# Reading a nanobody interface on a RelE/StbE toxin

A tyrosine on one of the target's helices stands out in this site, among neighbours that range from leucines to acidic side chains and histidines. The target is a type II toxin-antitoxin mRNA interferase toxin of the RelE/StbE family, from Chloroflexota, and the binder is a nanobody. Every structure and outcome here is a computational prediction, and nothing has been measured in an assay.

Target sequence: MRKTLSPGSSINFRGKGENSAVSYQVRLRRAAQKQLDGLAGRDYQAVATAISHLEHEPRPRRVRKLAESGLWRTRVGRYRVIYTINDDEHLIVVVRVAGRSGATYRKL

Starting nanobody: EVQLVESGGGLVQAGGSLGLSCSASGLTFSRRIVGWYRQAPGKQREFVARILLVDLIFYADTVKGRFTISRDNAKNTVYLQMNSLKPEDTAVYYCSSDRFGREEYWGQGTLVTVSS

Co-folded model of the target and the binder:
Amino acid sequence: MRKTLSPGSSINFRGKGENSAVSYQVRLRRAAQKQLDGLAGRDYQAVATAISHLEHEPRPRRVRKLAESGLWRTRVGRYRVIYTINDDEHLIVVVRVAGRSGATYRKL
Amino acid sequence: EVQLVESGGGLVQAGGSLGLSCSASGLTFSRRIVGWYRQAPGKQREFVARILLVDLIFYADTVKGRFTISRDNAKNTVYLQMNSLKPEDTAVYYCSSDRFGREEYWGQGTLVTVSS
Repeated sequence: MRKTLSPGSSINFRGKGENSAVSYQVRLRRAAQKQLDGLAGRDYQAVATAISHLEHEPRPRRVRKLAESGLWRTRVGRYRVIYTINDDEHLIVVVRVAGRSGATYRKL
Repeated sequence: EVQLVESGGGLVQAGGSLGLSCSASGLTFSRRIVGWYRQAPGKQREFVARILLVDLIFYADTVKGRFTISRDNAKNTVYLQMNSLKPEDTAVYYCSSDRFGREEYWGQGTLVTVSS
């Protein structure tokens, strides 16, 4: 019997019985969604793709765990995606999509 | 009044093909996840395929190589091409769309019956 996904909170399964990789649900907080929606074409594609891949790989090779906060950060071009991982619920919440700090760029 | 409307369902013999479409009114599919799910009588709804952008596509293992999801943003429509159909593919097929878990909408479904 294949697993059934429910709306809004579904876990994606690849259908290979119990040896299939467990998919995480990825959700965006409102602020992160607004930040993503504000990206122009190519940047939107790159960041949306990276966020979607978290469903199958919540800890990509170059991810950083931010000390003390328990948040995770992965870089996508000039953007950083900052998120939580709840392994018990298989849930990832993206809390921020941020560009580079403006201080260095302003001098140039 | 967002509406998702599936069409293209019907009766087809095993080994045959059928194309489904999902059109939206009241929302635009660009930058949204659009997916297909199915529910056979007496069974739980299950994932079939989903698409974000033109090339970020996921399939259930049971349909890989047989089904193809695609989108046409100009027509605000997502398609599911189903080839090599089997009786086990018989189900009501639903279109769904969300933004990473937000603003989720569902269509009413279209029945696909695959006879042996």

Numbering runs sequentially along each chain and follows no antibody scheme. Changes are always in the nanobody, and each mutant is made from, and compared with, the best design so far.

## L52F + L53S

In CDR2, L52 grazes target Y44, A48 and S52, while L53 rests against target Y44 and Q45. The mutant ranks lower and is dropped.

F52 lies against target A48 and T49, but S53 finds no lasting partner. The nanobody shifts, bringing L56 against target H53 and costing R31 its hydrogen bond to the target L39 backbone. The ring's gains apparently fail to cover these losses.

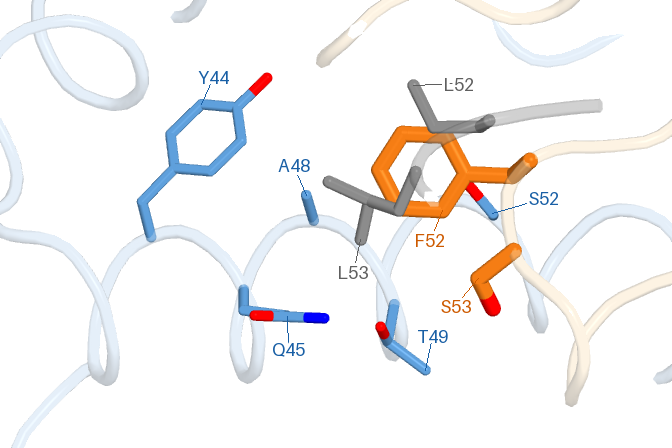
L52F + L53S near target Y44, Q45, A48 and T49, with old side chains gray, new ones orange and target residues blue, as in all close-ups. Throughout, dashed lines are the polar contacts of just the one model drawn; a bond that most other predictions lack is treated as absent in the text.

## R31D + L56P + F100Y

R31, in CDR1, hydrogen-bonds to the backbone of target D37 and L39. It also lies against target Y44 and bonds to it through its own backbone. L56 touches target T49 and S52, and F100, in CDR3, sits among target L28, L36 and I51. Computed binding goes down sharply.

No reliable complex is predicted. Aspartate cannot donate arginine's hydrogen bonds, proline constrains the loop, and tyrosine brings a hydroxyl to a greasy patch, so any could be responsible.

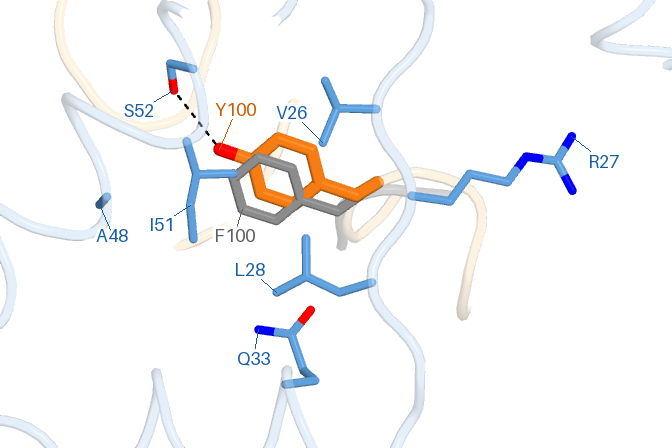
F100Y near target L28, A48 and I51.

## L53F + F58L + G101D

L53 meets target Y44 and Q45, F58 leans on target H56, and G101 skims target V26 and R27. This mutant is far inferior by the score.

Its placement is uncertain, leaving no contacts to interpret. Aspartate may crowd the turn that glycine allows, or the ring at 53 may fit poorly.

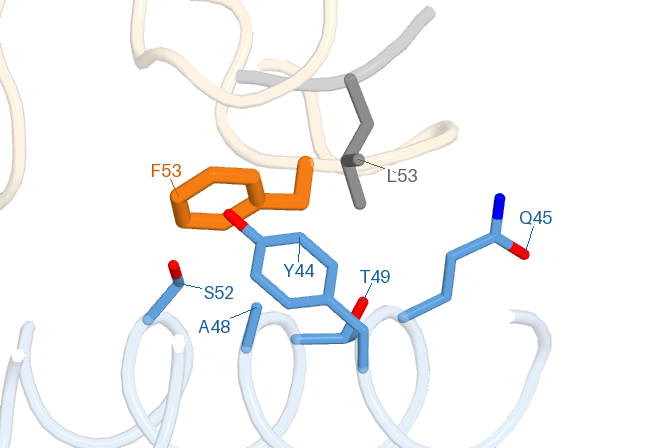
L53F beside target Y44, Q45 and T49.

## R31M + L53T

Both original residues touch target Y44, and R31 also bonds to the backbone of target D37 and L39. The pair is expected to hurt binding badly.

No dependable arrangement emerges. Methionine keeps much of arginine's length without its hydrogen-bond donors, a plausible cost that cannot be separated from the effect of T53.

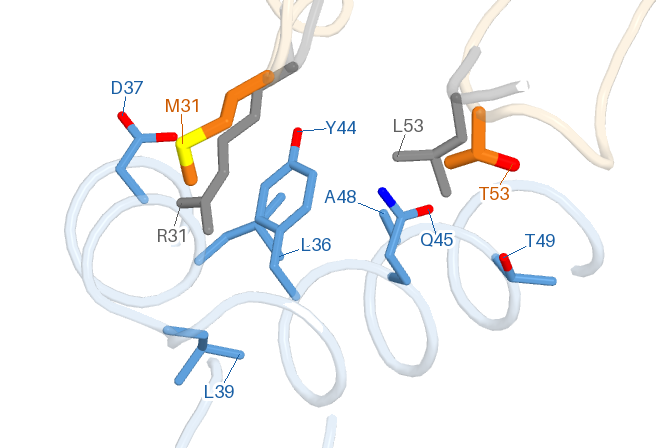
R31M + L53T near target D37, L39 and Y44.

## L52S + L53F + R99K

The two leucines face the target helix around Y44, while R99 touches target Q33 and forms a salt bridge with target D37. The mutant ranks far lower.

The model cannot place it with confidence. Lysine preserves the charge, so suspicion falls more naturally on the reshaped CDR2, though nothing isolates that.

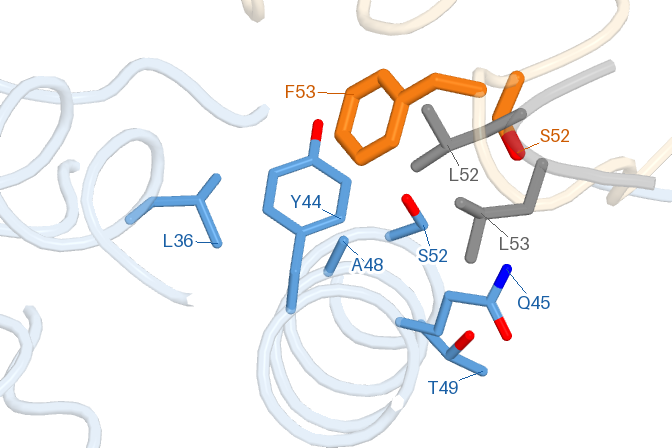
L52S + L53F near target Y44, Q45 and A48.

## L53N + R99K + E104K

L53 contacts target Y44 and Q45, R99 contacts target Q33 and D37, and E104 has no steady partner. Computed binding is about level, so the starting design stays.

In a shifted pose, N53 touches and hydrogen-bonds to target Y44, and nanobody V54 reaches target Q45. K99 keeps arginine's contacts, and K104 remains unengaged. The likely reading is that comparable interactions replace the old ones.

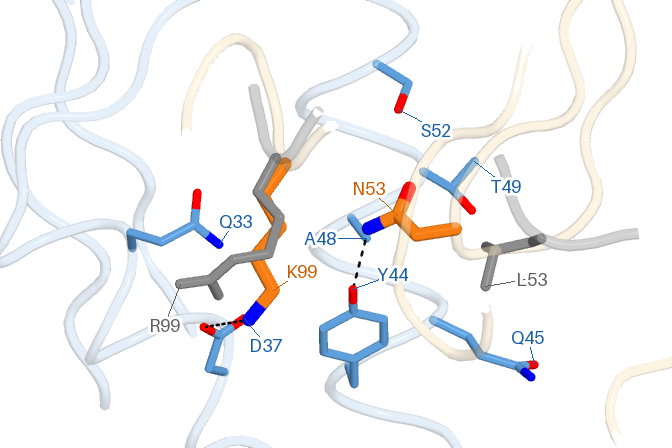
L53N + R99K with target Q33, D37, Y44 and Q45.

## L56H + F58L + G101P

L56 lies against target T49 and S52, F58 against target H56, and G101 just reaches target V26 and R27. The mutant is predicted to bind much worse.

No trustworthy complex results. Exchanging the most flexible residue for the most constrained could distort CDR3, although the CDR2 changes may contribute.

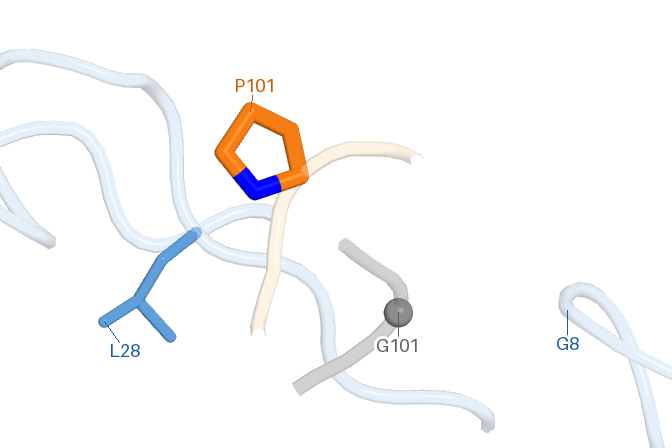
G101P near target G8 and L28, with the mutant laid onto the earlier design's pose.

## L53Q + R102Y

L53 rests on target Y44 and Q45. R102 hydrogen-bonds to the target L28 backbone and lies against target R30, despite their like charges. Computed binding drops steeply.

The docking is unresolved. Removing a repulsion looks attractive, but arginine's hydrogen bond may be worth more, and Q53 may carry its own cost.

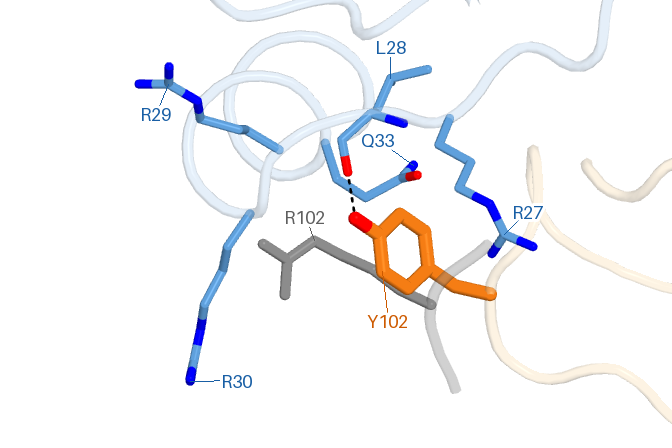
R102Y beside target L28, R29 and R30.

## L56S + F58L + F100W

L56 touches target T49 and S52, F58 touches target H56, and F100 fits among target L28, L36 and I51. The mutant ranks higher and becomes the best design so far.

W100 keeps the hydrophobic partners and adds target V26. S56 only brushes leucine's former neighbours, L58 still meets target H56, and the shifted pose takes L53 off target Y44. Fuller coverage of the hydrophobic patch is an appealing explanation, but the three changes share the credit. F58L is evidently tolerable here, despite appearing in two failed combinations.

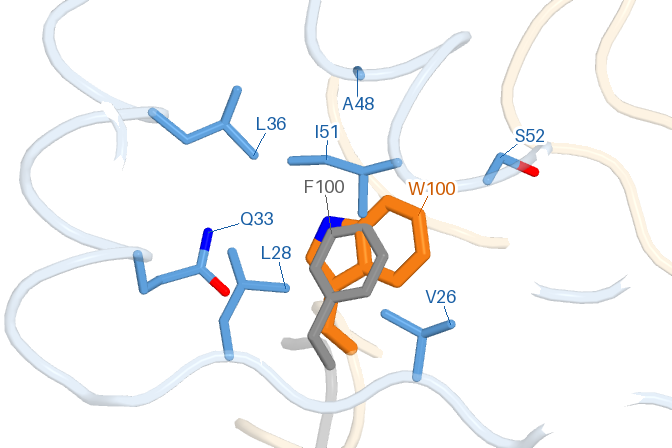
F100W among target V26, L28, L36 and I51.

## S56L + L58E

S56 lightly contacts target T49 and S52, and L58 rests on target H56. The result is inferior by the score and is set aside.

E58 hydrogen-bonds to target H56 but sits near the like charge of target E55, while L56 meets target H53. As the nanobody moves, W100 bonds to target S52 and W106 touches target P7. L53 trades target Q45 for A48, which L52 loses. Repulsion and the disturbed CDR2 may outweigh the gains.

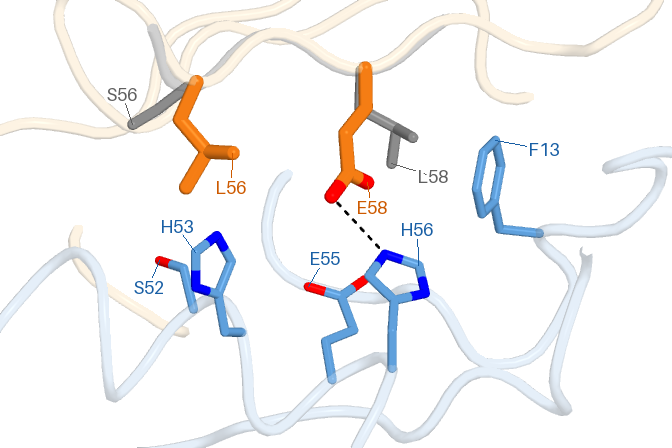
S56L + L58E near target H53, E55 and H56, with the old binder laid onto the new pose.

## L58I + W100F + G101E

L58 contacts target H56, W100 covers target V26, L28, L36 and I51, and G101 grazes target R27. These changes are expected to hurt greatly.

The prediction settles on no credible complex. Phenylalanine served at 100 in the starting design, so the loss of glycine is the more tempting suspect.

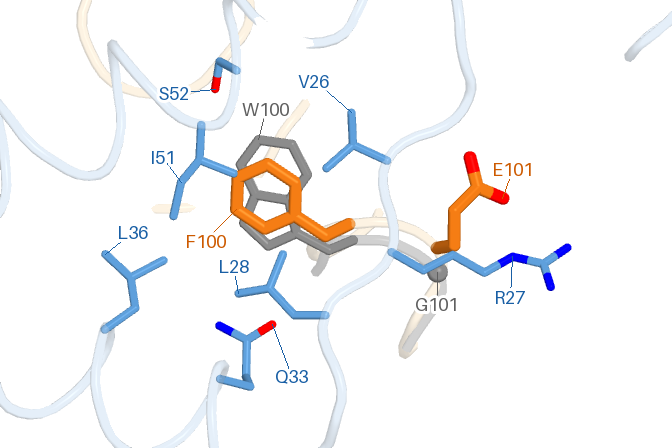
W100F + G101E near target V26, R27, L28 and I51.

## L53N + R99K

L53 now touches target Q45, while R99 meets target Q33 and pairs with target D37. Computed binding goes up substantially, making this the best design so far.

N53 hydrogen-bonds to target Q45 and T49, and K99 retains the contact and salt bridge. The pose adjusts: the backbone of nanobody D55 bonds to target H53, W100 bonds to target S52, and R102 reaches target Q33. A small amide seems well matched to this polar stretch of helix, though its effect is not separated from lysine's.

The same pair made no net difference earlier, alongside E104K and before L56S + F58L + F100W. Either difference in context could explain the contrast.

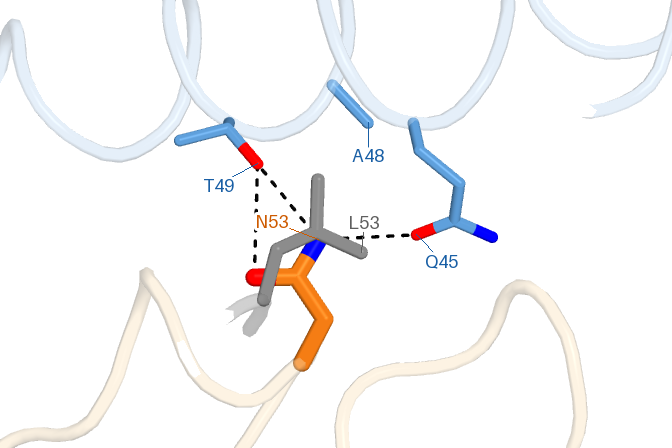
L53N beside target Q45, A48 and T49.

## R31Y + R50Q + S56P

R31 holds target D37, L39 and Y44, R50 forms a salt bridge with target E55, and S56 skims target S52. The mutant is predicted to bind far worse.

No convincing pose is found. Removing two arginines probably weakens separate anchors at once, and proline may also strain CDR2.

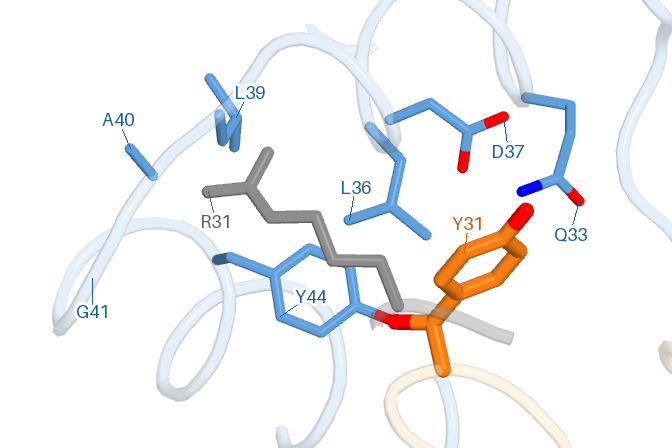
R31Y near target D37, L39 and Y44.

## R31L + S56V

R31 bonds to the backbone of target D37 and L39 and lies along target Y44, whereas S56 scarcely reaches target S52. The mutant ranks much lower.

Its position on the target is indeterminate. Leucine could offer the tyrosine a hydrophobic surface, but has no donors for the backbone carbonyls nearby.

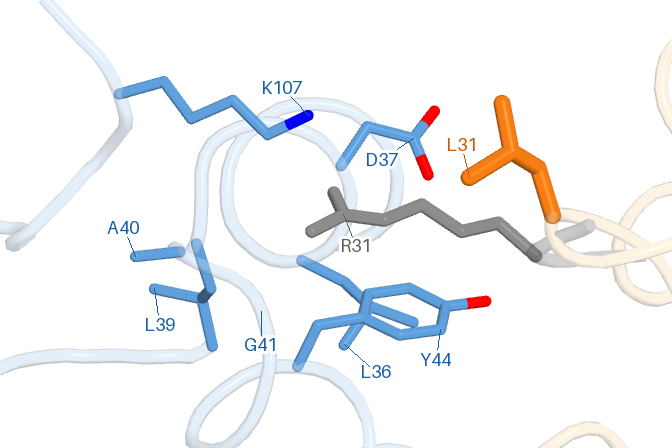
R31L near target D37, L39 and Y44, with the mutant laid onto the earlier design's pose.

## R32F + S56T + R102D

R32 and S56 make glancing contact with target Y44 and S52, respectively. R102 bonds to the target L28 backbone and touches target R30 and Q33. Computed binding goes down heavily.

There is no reliable structure to inspect. Aspartate complements target R30 in charge, yet probably lacks the reach and donors to replace arginine. The other changes cloud the attribution.

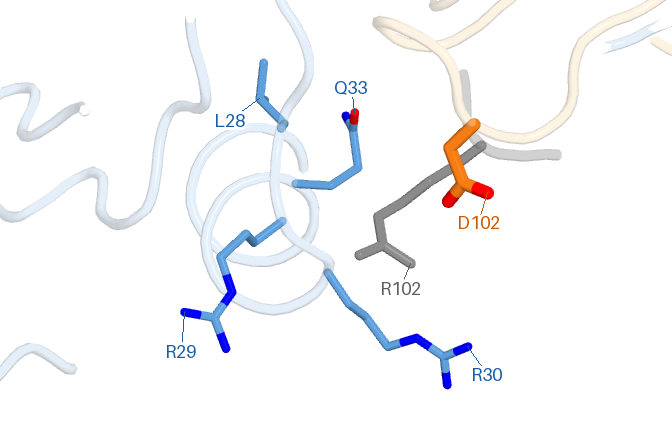
R102D near target L28, R30 and Q33.

## S56V + K99Y

S56 sits at the edge of target S52, and K99 touches target Q33 while pairing with target D37. The mutant is far inferior by the score.

V56 meets target T49, and Y99 keeps target Q33 but forfeits the salt bridge. In the shifted pose, W100 gains target R27 but loses its bond to target S52. Nanobody D55 lets go of target H53, and R102 leaves target Q33. The missing positive charge is a likely cause, although valine may share the blame.

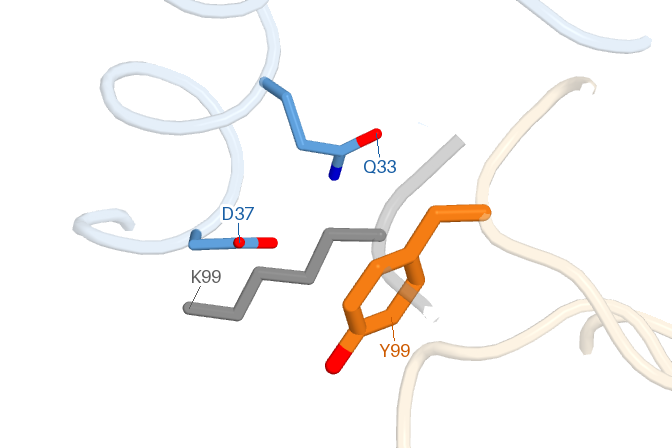
K99Y with target Q33 and D37.

## R31V + G101Y + R102E

R31 engages target D37, L39 and Y44, G101 brushes target R27, and R102 contacts target L28, R30 and Q33. The combination is expected to hurt severely.

The complex cannot be modelled with any certainty. Both arginines that bond to the target's backbone disappear along with the flexible glycine, leaving several possible causes.

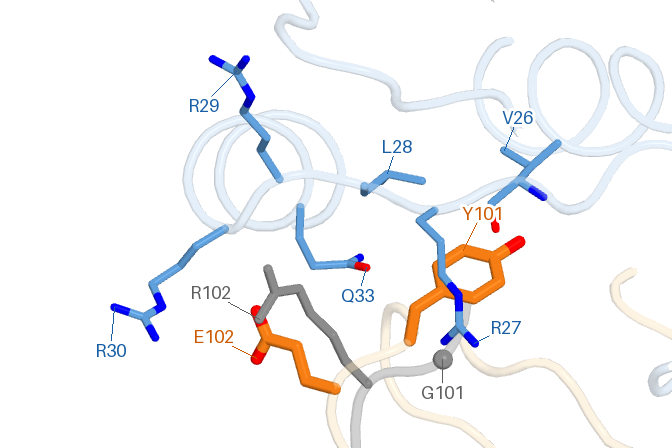
G101Y + R102E near target R27, L28 and R30, with the mutant laid onto the earlier design's pose.

## L58Y + Y59D

L58 now only skirts target E55 and H56, and Y59 has no consistent contact. The mutant ranks about equal, and the best design so far stands.

The pose moves, Y58 settles against target H56, and D59 stays out of contact. This edge of the interface appears to accept either a ring or leucine.

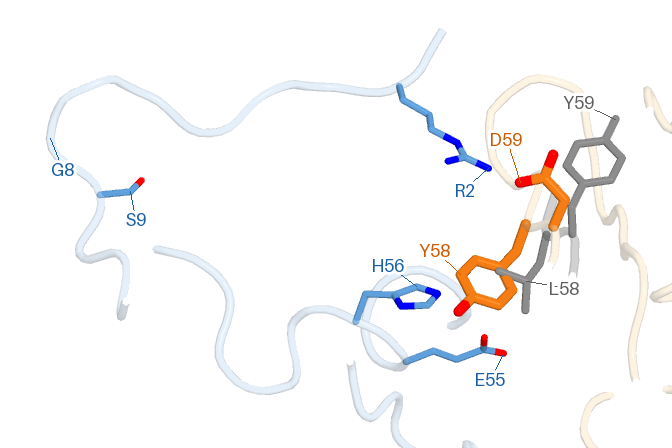
L58Y + Y59D near target E55 and H56.

## L52K + G101D

L52 rests against target A48, and G101 lightly touches target R27. This mutant is predicted to bind considerably worse.

No well-supported pose remains. Lysine puts a charge beside a small nonpolar residue, and aspartate may restrict the CDR3 turn. Either could matter.

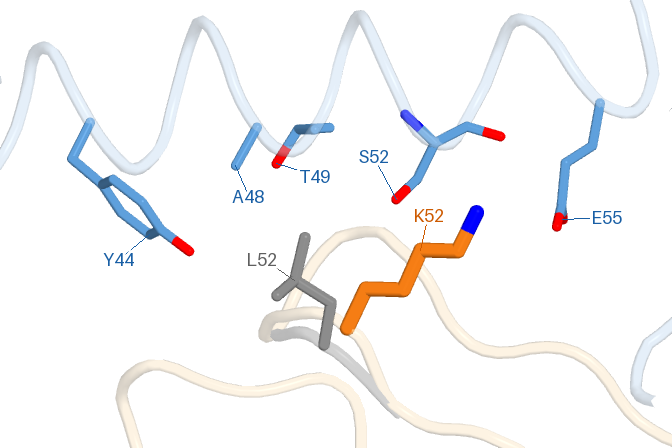
L52K near target Y44, A48 and T49, with the mutant laid onto the earlier design's pose.

## The resulting design and what the target wants

The overall best carries L53N + L56S + F58L + R99K + F100W. It ranks far higher than the start, and its interface is predicted with confidence.

Final nanobody: EVQLVESGGGLVQAGGSLGLSCSASGLTFSRRIVGWYRQAPGKQREFVARILNVDSILYADTVKGRFTISRDNAKNTVYLQMNSLKPEDTAVYYCSSDKWGREEYWGQGTLVTVSS

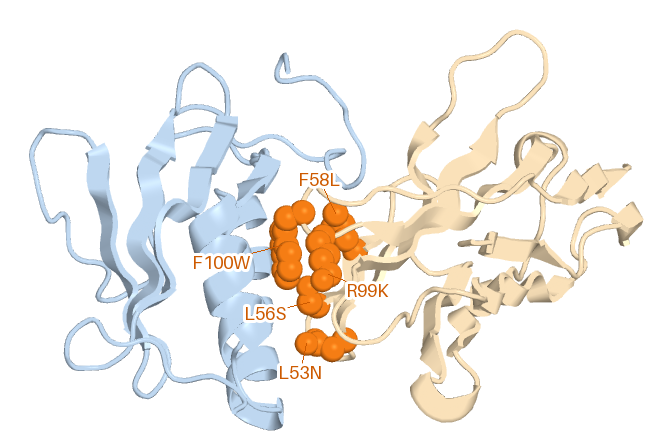
The final complex, with the target pale blue, the binder pale orange and the side chains that differ from the start as orange spheres.

The predictions favor a large aromatic side chain surrounded by polar anchors. W100 covers target V26, L28, L36, A48 and I51 and hydrogen-bonds to target S52. Positive side chains at 99 and 50 pair with target D37 and E55, while arginines at 31 and 102 bond to the target's backbone, with R31 also engaging target Y44.

In CDR2, the favored arrangement puts leucine at 52 against target A48, asparagine at 53 toward target Q45 and T49, and the D55 backbone against target H53. It has a small serine at 56, while 58 accommodates leucine or an aromatic ring.

The predictions argue against an acid at 58 near target E55, losing the charge at 99, or replacing R31, G101 or R102. Every mutant that alters one of those last three ranks far lower, but each carries other changes too, so these warnings remain inferences.